# Substitutions in a minibinder against a MAGI-3 PDZ domain

The target is a PDZ domain of rat membrane-associated guanylate kinase, WW and PDZ domain-containing protein 3 (MAGI-3).

Target sequence: DVFLRKQESGFGFRVLGGDGPDQSIYIGAIIPLGAAEKDGRLRAADELMCIDGIPVKGKSHKQVLDLMTTAARNGHVLLTVRR

Starting binder sequence: SRLMRILRRALRRIERAVRRSRRGQREIYRILLRLYRQFRRAGYRRIAEIFRQFARYVRNAPVSPREFLRRFRRLVRLFERHFLFGPLDKMPLF

The predicted pose of the binder on its target:
């Protein structure tokens, strides 16, 4: 698990994938100087398994974005990733 | 796109400014604040804040000019890849 607190620039990563229920969701980019880079545990290409305890398997890219939007409103996120 | 051209021009100016002592540092700061304002006016608030963070970084942190440039170049390359795969305002940056 990776816990991140939001900065003014957000959490500092990009999510890719999820164009269908069988497509993986993964970390596409880590933004320099952002929260995720400062934490140091996330890597690009890490597969995203859960957002705040909610599994992403079977969810669309839009549904995953909605979960991340809720996390951004809360100001923090717990990510479960698989390398 | 227009914003990507602005960002590439800013990178070239920063590359030149890195070779100058204190005047270069002040110039880099001003370039980054201009990028912040340009992206904010275009509606990209989160992205604009990244440039503001870089401006604070160059002003307040004891970082080598080479390390600053390495990080800024990495940022520009990320935006180049994102522009190739979609518009900035639809990019799922969190």
């Amino acid at each position: 698990d990776v816990f991140l607190r939001k900065q003014e620039s957000g959490f500092g990563f990009r999510v890719l994938g999820g164009d269908g229920p069988d497509q993986s969701i993964y970390i596409g980019a880590i933004i320099p100087l952002g929260a995720a880079e400062k934490d140091g545990r996330l890597r690009a290409a890490d597969e995203l398994m859960c957002i705040d305890g909610i599994p992403v398997k079977g969810k669309s890219h839009k549904q995953v974005l909605d979960l991340m939007t809720t996390a951004a409103r809360n100001g923090h996120v717990l990510l479960t990733v698989r390398r | 796109s227009r914003l990507m051209r602005i960002l590439r021009r800013a990178l070239r100016r920063i590359e030149r400014a890195v070779r100058r002592s204190r005047r270069g540092q002040r110039e880099i700061y001003r370039i980054l604040l201009r990028l912040y304002r340009q992206f904010r006016r275009a509606g990209y608030r989160r992205i604009a804040e990244i440039f503001r963070q870089f401006a604070r970084y160059v002003r307040n942190a004891p970082v080598s000019p080479r390390e600053f440039l390495r990080r800024f170049r990495r940022l520009v390359r990320l935006f180049e890849r994102h522009f190739l795969f979609g518009p900035l305002d639809k990019m799922p940056l969190f």

All structures and effects on binding described here come from computational prediction, not from laboratory measurement.

## Round 1: phenylalanine 54 to asparagine, histidine 82 to phenylalanine, phenylalanine 94 to tyrosine

With these three substitutions, the binder scores far below the starting design, which remains the reference, the best design so far. In that design, Phe54 in helix 3 rests on target Pro32 and Leu33, and His82 in helix 4 hydrogen-bonds to target Arg14. The terminal Phe94 pairs its backbone with target Phe11, Gly12 and Phe13, while its ring meets target Val15, Leu65 and Met68. The variant has no reliable bound structure, and no single substitution can be blamed.

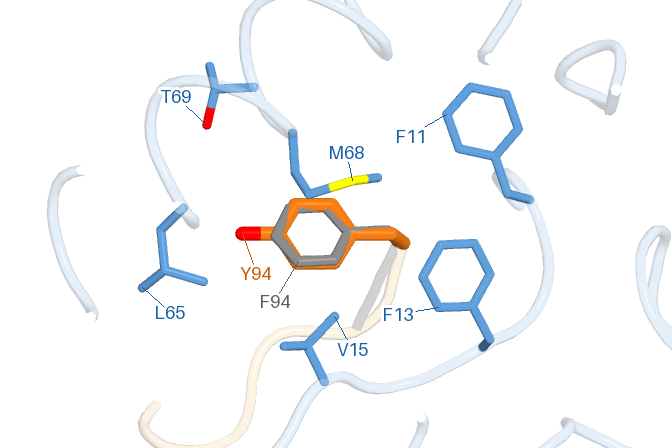
Phenylalanine 94 to tyrosine near target Phe11, Phe13, Val15, Leu65 and Met68, with the old side chain gray, the new one orange and target residues blue. Only one of the repeated predictions is pictured each time, with dashes for its possible hydrogen bonds; the text goes by what most predictions agree on, which may be fewer bonds.

## Round 2: phenylalanine 54 to tyrosine

Tyrosine alone scores level with the reference and is not kept. The ring still lies against target Leu33, and the residue now hydrogen-bonds to the backbone of target Pro32. Elsewhere, binder Arg71 loses its salt bridge to target Glu37 while some nonpolar contacts appear, so gains and losses may cancel.

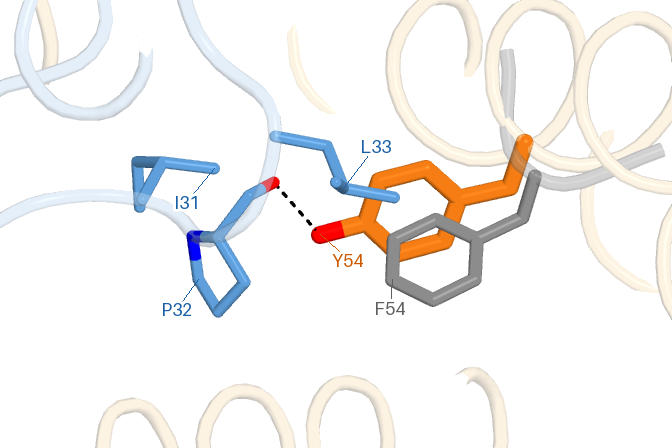
Phenylalanine 54 to tyrosine beside target Ile31, Pro32 and Leu33.

## Round 3: glutamine 53 to histidine

This substitution is expected to reduce affinity, and the reference stands. Binder Gln53, in helix 3, hydrogen-bonds to target Gln7 and Ser9. The histidine variant cannot be placed with confidence; a rigid ring may fit poorly beside this target loop.

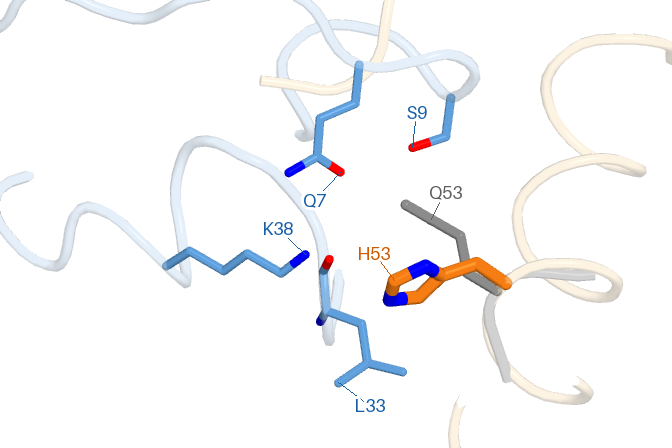
Glutamine 53 to histidine, overlaid on the earlier pose, with target Gln7, Ser9, Leu33 and Lys38.

## Round 4: isoleucine 50 to threonine, phenylalanine 54 to leucine, tyrosine 57 to tryptophan

Together these are expected to hurt greatly, and they are discarded. The original helix 3 residues cover a nonpolar target loop: Ile50 meets Ile31, Phe54 meets Pro32 and Leu33, and Tyr57 meets Leu33. Reshaping all three may spoil that fit, though no dependable complex emerges to show how.

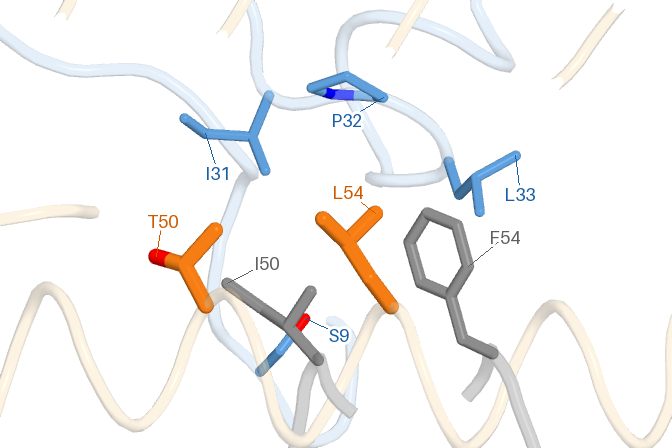
Phenylalanine 54 to leucine and isoleucine 50 to threonine near target Ser9, Ile31, Pro32 and Leu33.

## Round 5: phenylalanine 54 to threonine

The threonine variant scores far below the reference and is dropped. Its binding mode is uncertain, but this time the loss belongs to binder position 54 alone. A small polar side chain probably cannot cover target Pro32 and Leu33 as an aromatic ring does.

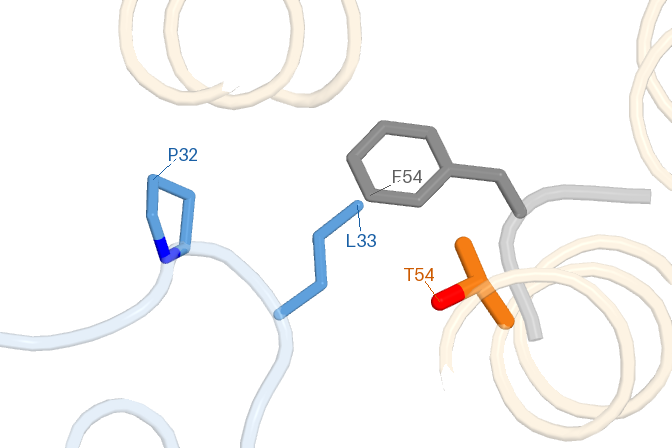
Phenylalanine 54 to threonine beside target Pro32 and Leu33.

## Round 6: arginine 71 to lysine

Lysine is expected to enhance affinity, and this design becomes the reference. Like arginine, it reaches from helix 4 to touch target Leu33 and form a salt bridge with target Glu37. Binder Met91 gains contact with target Val15, but the contacts offer no clear explanation for the improvement.

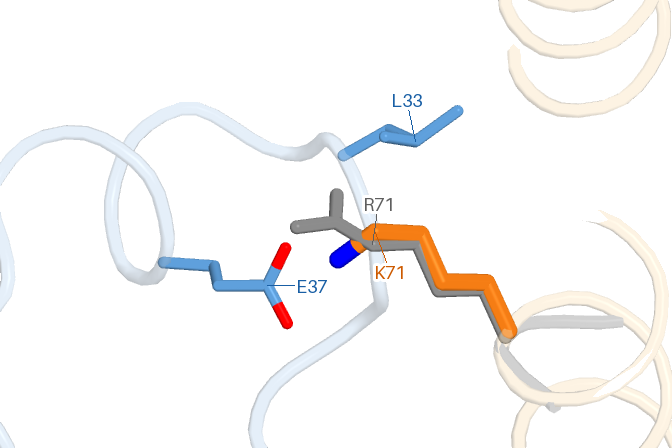
Arginine 71 to lysine with target Leu33 and Glu37.

## Round 7: phenylalanine 54 to arginine

A large drop in predicted affinity follows this substitution, so Phe54 stays. No trustworthy pose is found. Arginine is long, but it would bring a charge to nonpolar target Pro32 and Leu33, which suggests that size alone cannot replace the ring.

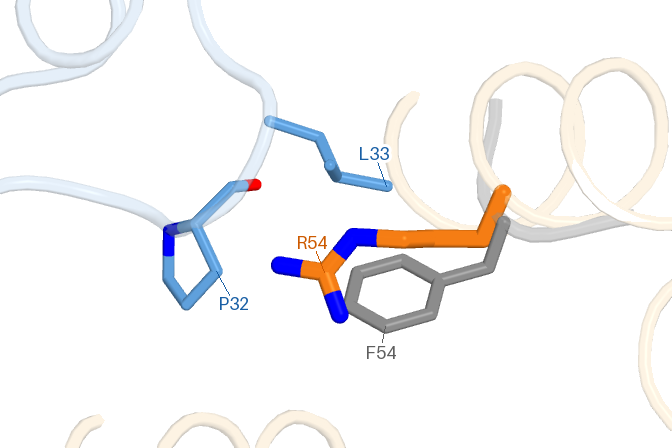
Phenylalanine 54 to arginine, overlaid on the earlier pose, beside target Pro32 and Leu33.

## Round 8: arginine 46 to leucine, proline 92 to glycine

The pair scores above the reference and replaces it. Leu46, in helix 3, touches target Ser9 as arginine did. In the binder's tail, Pro92 leaned on target Leu65, whereas Gly92 forms a backbone hydrogen bond with target Val15. Proline lacks an amide hydrogen, so replacing it plausibly improves pairing with the target strand, although neither substitution is tested alone. Binder Gln53 also gains contacts with target Leu33, while Met91 loses those with target Val15 and His61.

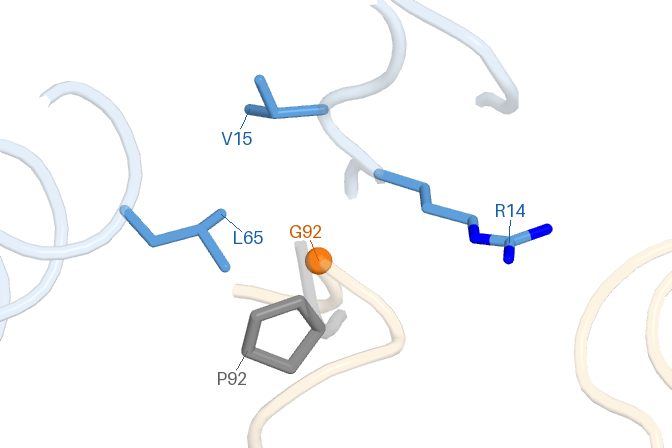
Proline 92 to glycine near target Arg14, Val15 and Leu65.

## Round 9: glutamate 49 to asparagine

Predicted affinity is essentially unchanged by asparagine, which is not adopted. Binder Glu49, in helix 3, sits near the like-charged target Glu8. Asn49 removes that charge and hydrogen-bonds to the same residue's backbone, and binder Arg56 gains a salt bridge to it. The chemistry looks favorable, but the repulsion may have cost little.

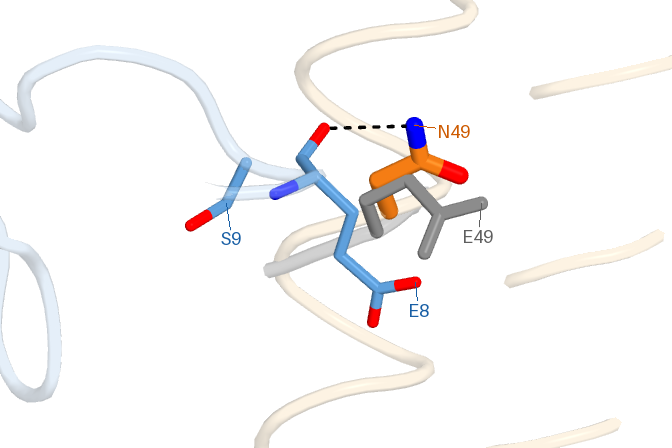
Glutamate 49 to asparagine beside target Glu8 and Ser9.

## Round 10: proline 87 to lysine, methionine 91 to glutamate

These two tail substitutions are expected to help, and both are carried forward. Binder position 87 has no lasting target contact in either form. Glu91 keeps methionine's backbone hydrogen bond to target Arg14 and adds contact with target Leu65, while binder Asp89 gains a salt bridge to target Arg14. The tail may be better seated, but the credit cannot be divided.

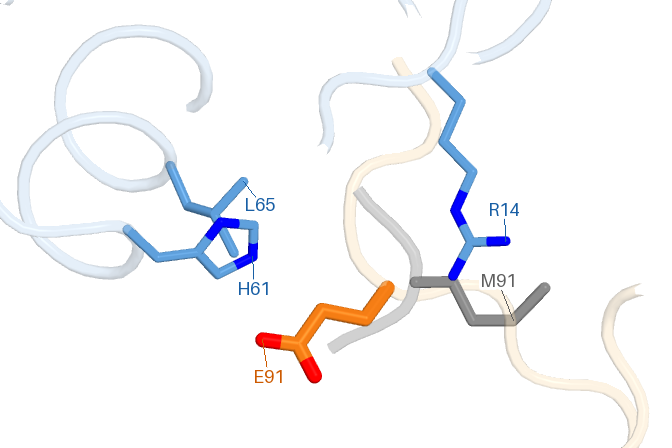
Methionine 91 to glutamate with target Arg14, His61 and Leu65.

## Round 11: histidine 82 to phenylalanine

On its own, this substitution scores above the reference and is retained. Binder Phe82 gives up histidine's hydrogen bond to target Arg14 but still lies against that residue. An aromatic face can suit both the aliphatic stem and the charged tip of arginine, which may outweigh the lost bond. Its presence in the round 1 variant shows how a combination can hide a useful substitution.

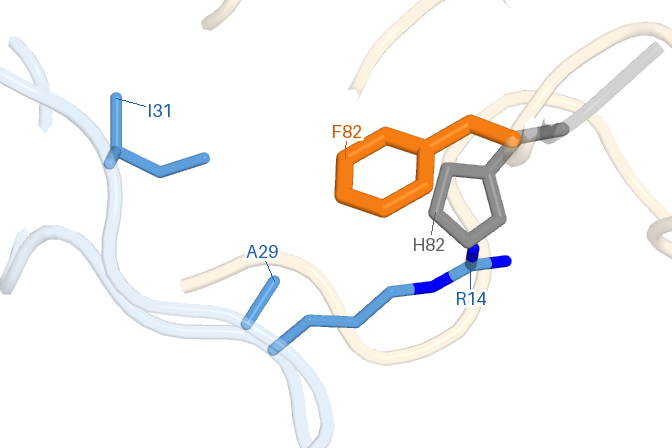
Histidine 82 to phenylalanine near target Arg14, Ala29 and Ile31.

## Round 12: leucine 93 to alanine

Alanine is expected to reduce affinity sharply and is rejected. Binder Leu93, next to the terminal residue, nestles against target Ile31. The shortened variant has no convincing bound arrangement, suggesting that this nonpolar contact helps hold the tail in place.

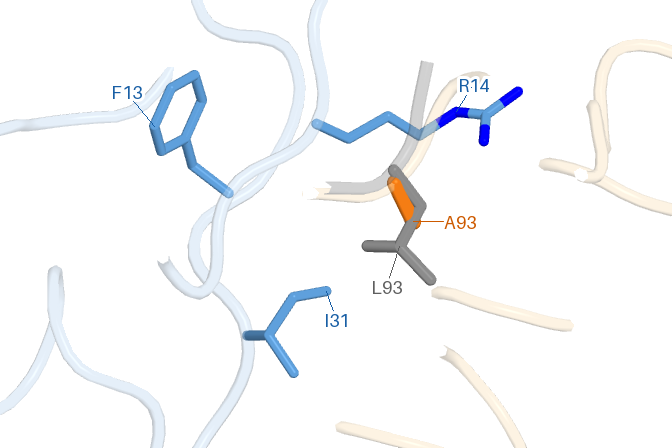
Leucine 93 to alanine near target Phe13, Arg14 and Ile31.

## Round 13: glutamate 49 to asparagine

Tried in the updated reference, asparagine again scores about the same and is left out. As in round 9, it trades the like-charge pairing with target Glu8 for a hydrogen bond to that residue's backbone, and still touches target Ser9.

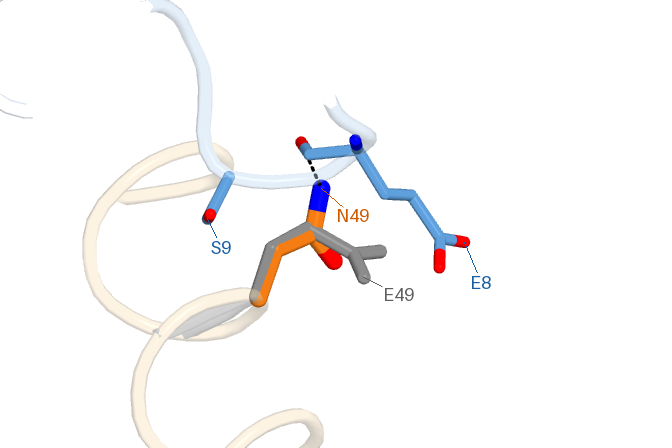
Glutamate 49 to asparagine next to target Glu8 and Ser9.

## Round 14: glutamate 49 to asparagine, glutamine 53 to valine, leucine 78 to isoleucine

This combination is expected to enhance affinity and becomes the reference. Binder Asn49 again bonds to the backbone of target Glu8. Val53 gives up glutamine's hydrogen bonds to target Gln7, Ser9 and Leu33, and sits against target Glu8 and Leu33. In helix 4, Ile78 keeps leucine's contact with target Ala29 but not with Ile31.

Since asparagine alone was neutral, the gain probably involves position 53 or 78. The glutamine's bonds are evidently dispensable here, so histidine's result in round 3 may reflect its shape more than lost bonds.

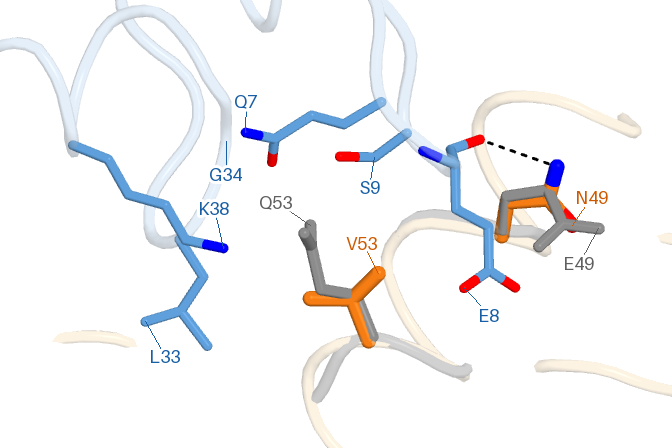
Glutamine 53 to valine and glutamate 49 to asparagine near target Gln7, Glu8, Ser9 and Leu33.

## Round 15: isoleucine 78 to leucine, phenylalanine 94 to tryptophan

The variant carrying both scores below the reference and is set aside. Binder Leu78 regains target Ile31. Trp94 keeps the terminal backbone bonds and reaches beyond target Leu65 and Met68 to Thr69 and Ala72, while binder Glu91 loses a hydrogen bond it had been making to target His61. The larger ring may shift the tail, though the reversal at 78 could also contribute.

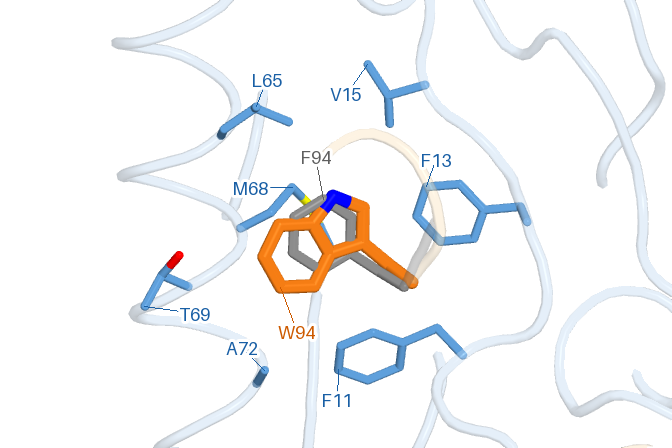
Phenylalanine 94 to tryptophan among target Phe13, Leu65, Met68, Thr69 and Ala72.

## Round 16: arginine 52 to lysine, phenylalanine 54 to leucine, phenylalanine 94 to serine

These substitutions are expected to hurt severely, and none is kept. Binder Lys52, in helix 3, preserves arginine's salt bridge to target Glu8. Leu54 holds target Leu33 but loses Pro32, and neighboring Val53 loses its contacts. Ser94 keeps the backbone bonds and touches target Phe13, but no longer reaches Leu65 or Met68. Removing two aromatic rings is the likely cause, in unknown proportions.

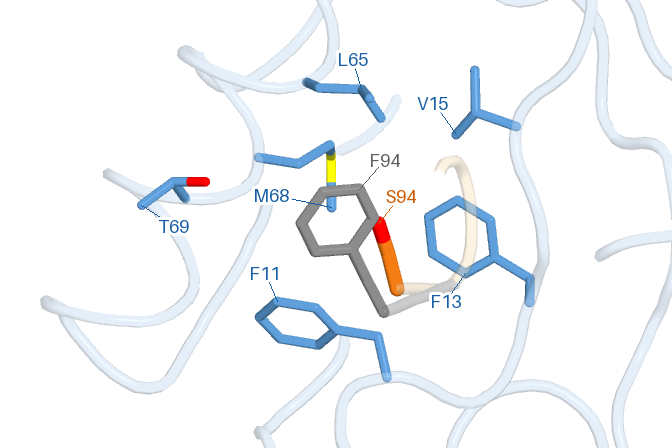
Phenylalanine 94 to serine among target Phe11, Phe13, Val15, Leu65 and Met68.

## Round 17: glycine 92 to leucine

Leucine here scores far below the reference, so glycine stays. Binder Leu92 retains the backbone bond to target Val15 and adds packing against target Val15 and His61. However, binder Asp89 and Glu91 lose their backbone hydrogen bonds to target Arg14, and Glu91 loses its bond to target His61. The added bulk appears to displace the preceding stretch of tail.

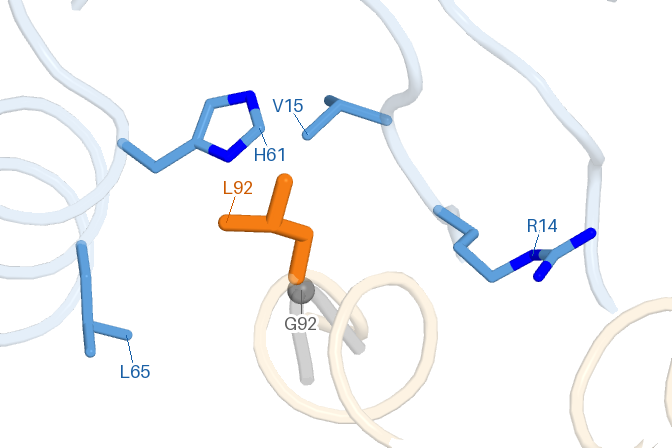
Glycine 92 to leucine near target Arg14, Val15, His61 and Leu65.

## Round 18: lysine 90 to arginine

Swapping these basic residues makes no appreciable difference to predicted affinity, and the reference is unchanged. Either tail side chain only grazes target Arg14. The bond from binder Glu91 to target His61 disappears here too, so its loss alone is unlikely to explain rounds 15 and 17.

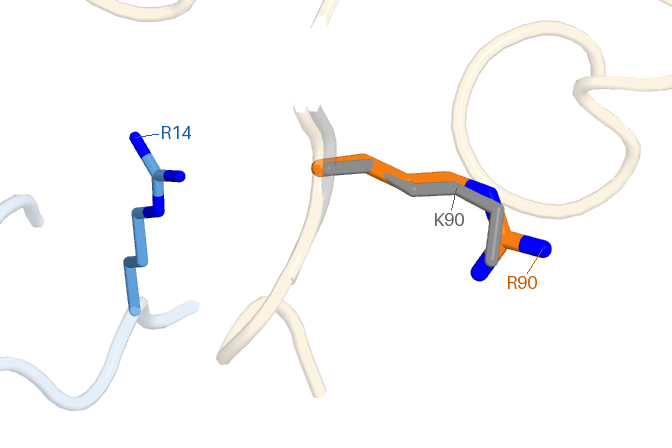
Lysine 90 to arginine near target Arg14.

## Round 19: arginine 74 to lysine, phenylalanine 94 to asparagine

The pair is expected to reduce affinity and is not adopted. Binder Lys74, in helix 4, still touches target Pro32 but lacks arginine's salt bridge to target Glu37. Asn94 keeps the backbone bonds and meets target Phe13 and Met68, but loses Leu65. Binder Asp89 and Glu91 also lose their hydrogen bonds to the target. Either the missing salt bridge or the smaller, polar terminus could be responsible.

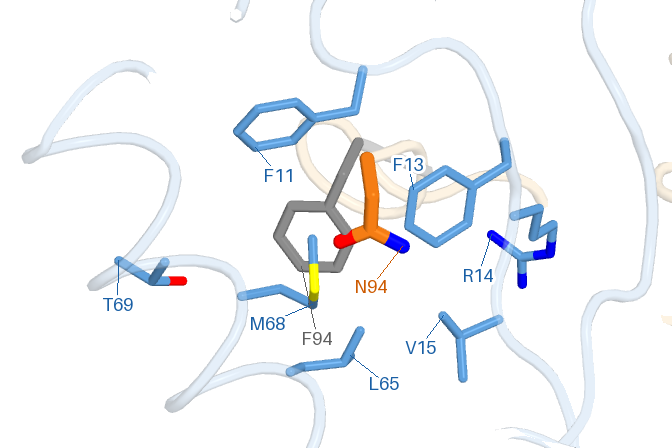
Phenylalanine 94 to asparagine among target Phe11, Phe13, Arg14, Leu65 and Met68.

## The resulting design

The best design is the reference established in round 14. It scores far above the start and has a confidently predicted interface. It carries Leu46, Asn49, Val53, Lys71, Ile78, Phe82, Lys87, Glu91 and Gly92.

Final binder sequence: SRLMRILRRALRRIERAVRRSRRGQREIYRILLRLYRQFRRAGYRLIANIFRVFARYVRNAPVSPREFLRKFRRLVRIFERFFLFGKLDKEGLF

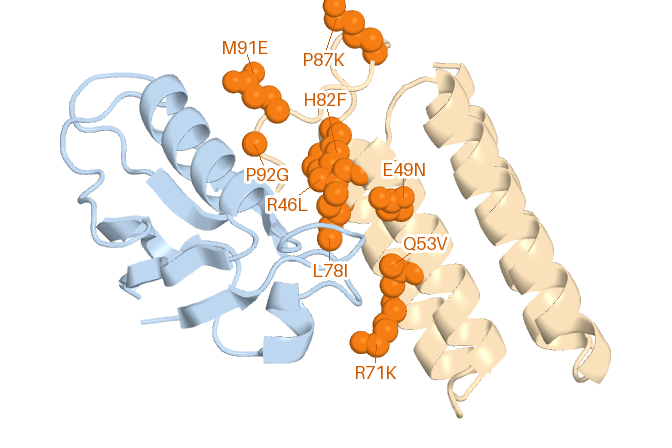
The final complex, with the target pale blue, the binder pale orange and side chains that differ from the start as orange spheres.

## What this target wants from a binder

The predictions favor a tail whose backbone pairs with the target from Phe11 to Val15. At binder position 92 they favor glycine, which can bond to the strand without adding bulk, and at 93 a leucine against target Ile31. Phenylalanine at 94 meets target Leu65 and Met68. Every design replacing it scores lower, though always with other substitutions present.

On the helices, the predictions favor an aromatic ring at binder position 54 over target Pro32 and Leu33, flanked by Ile50, Val53 and Tyr57, and phenylalanine at 82 against target Arg14. Basic residues complement the acidic edges: binder Lys71 and Arg74 pair with target Glu37, and Arg52 and Arg56 with target Glu8. Positions 49 and 90 tolerate the alternatives tried.

The predictions argue against threonine or arginine at binder position 54, histidine at 53, a bulky leucine at 92 and a shortened side chain at 93. An added contact or hydrogen bond does not by itself promise higher predicted affinity, particularly when it unsettles the tail's backbone bonds.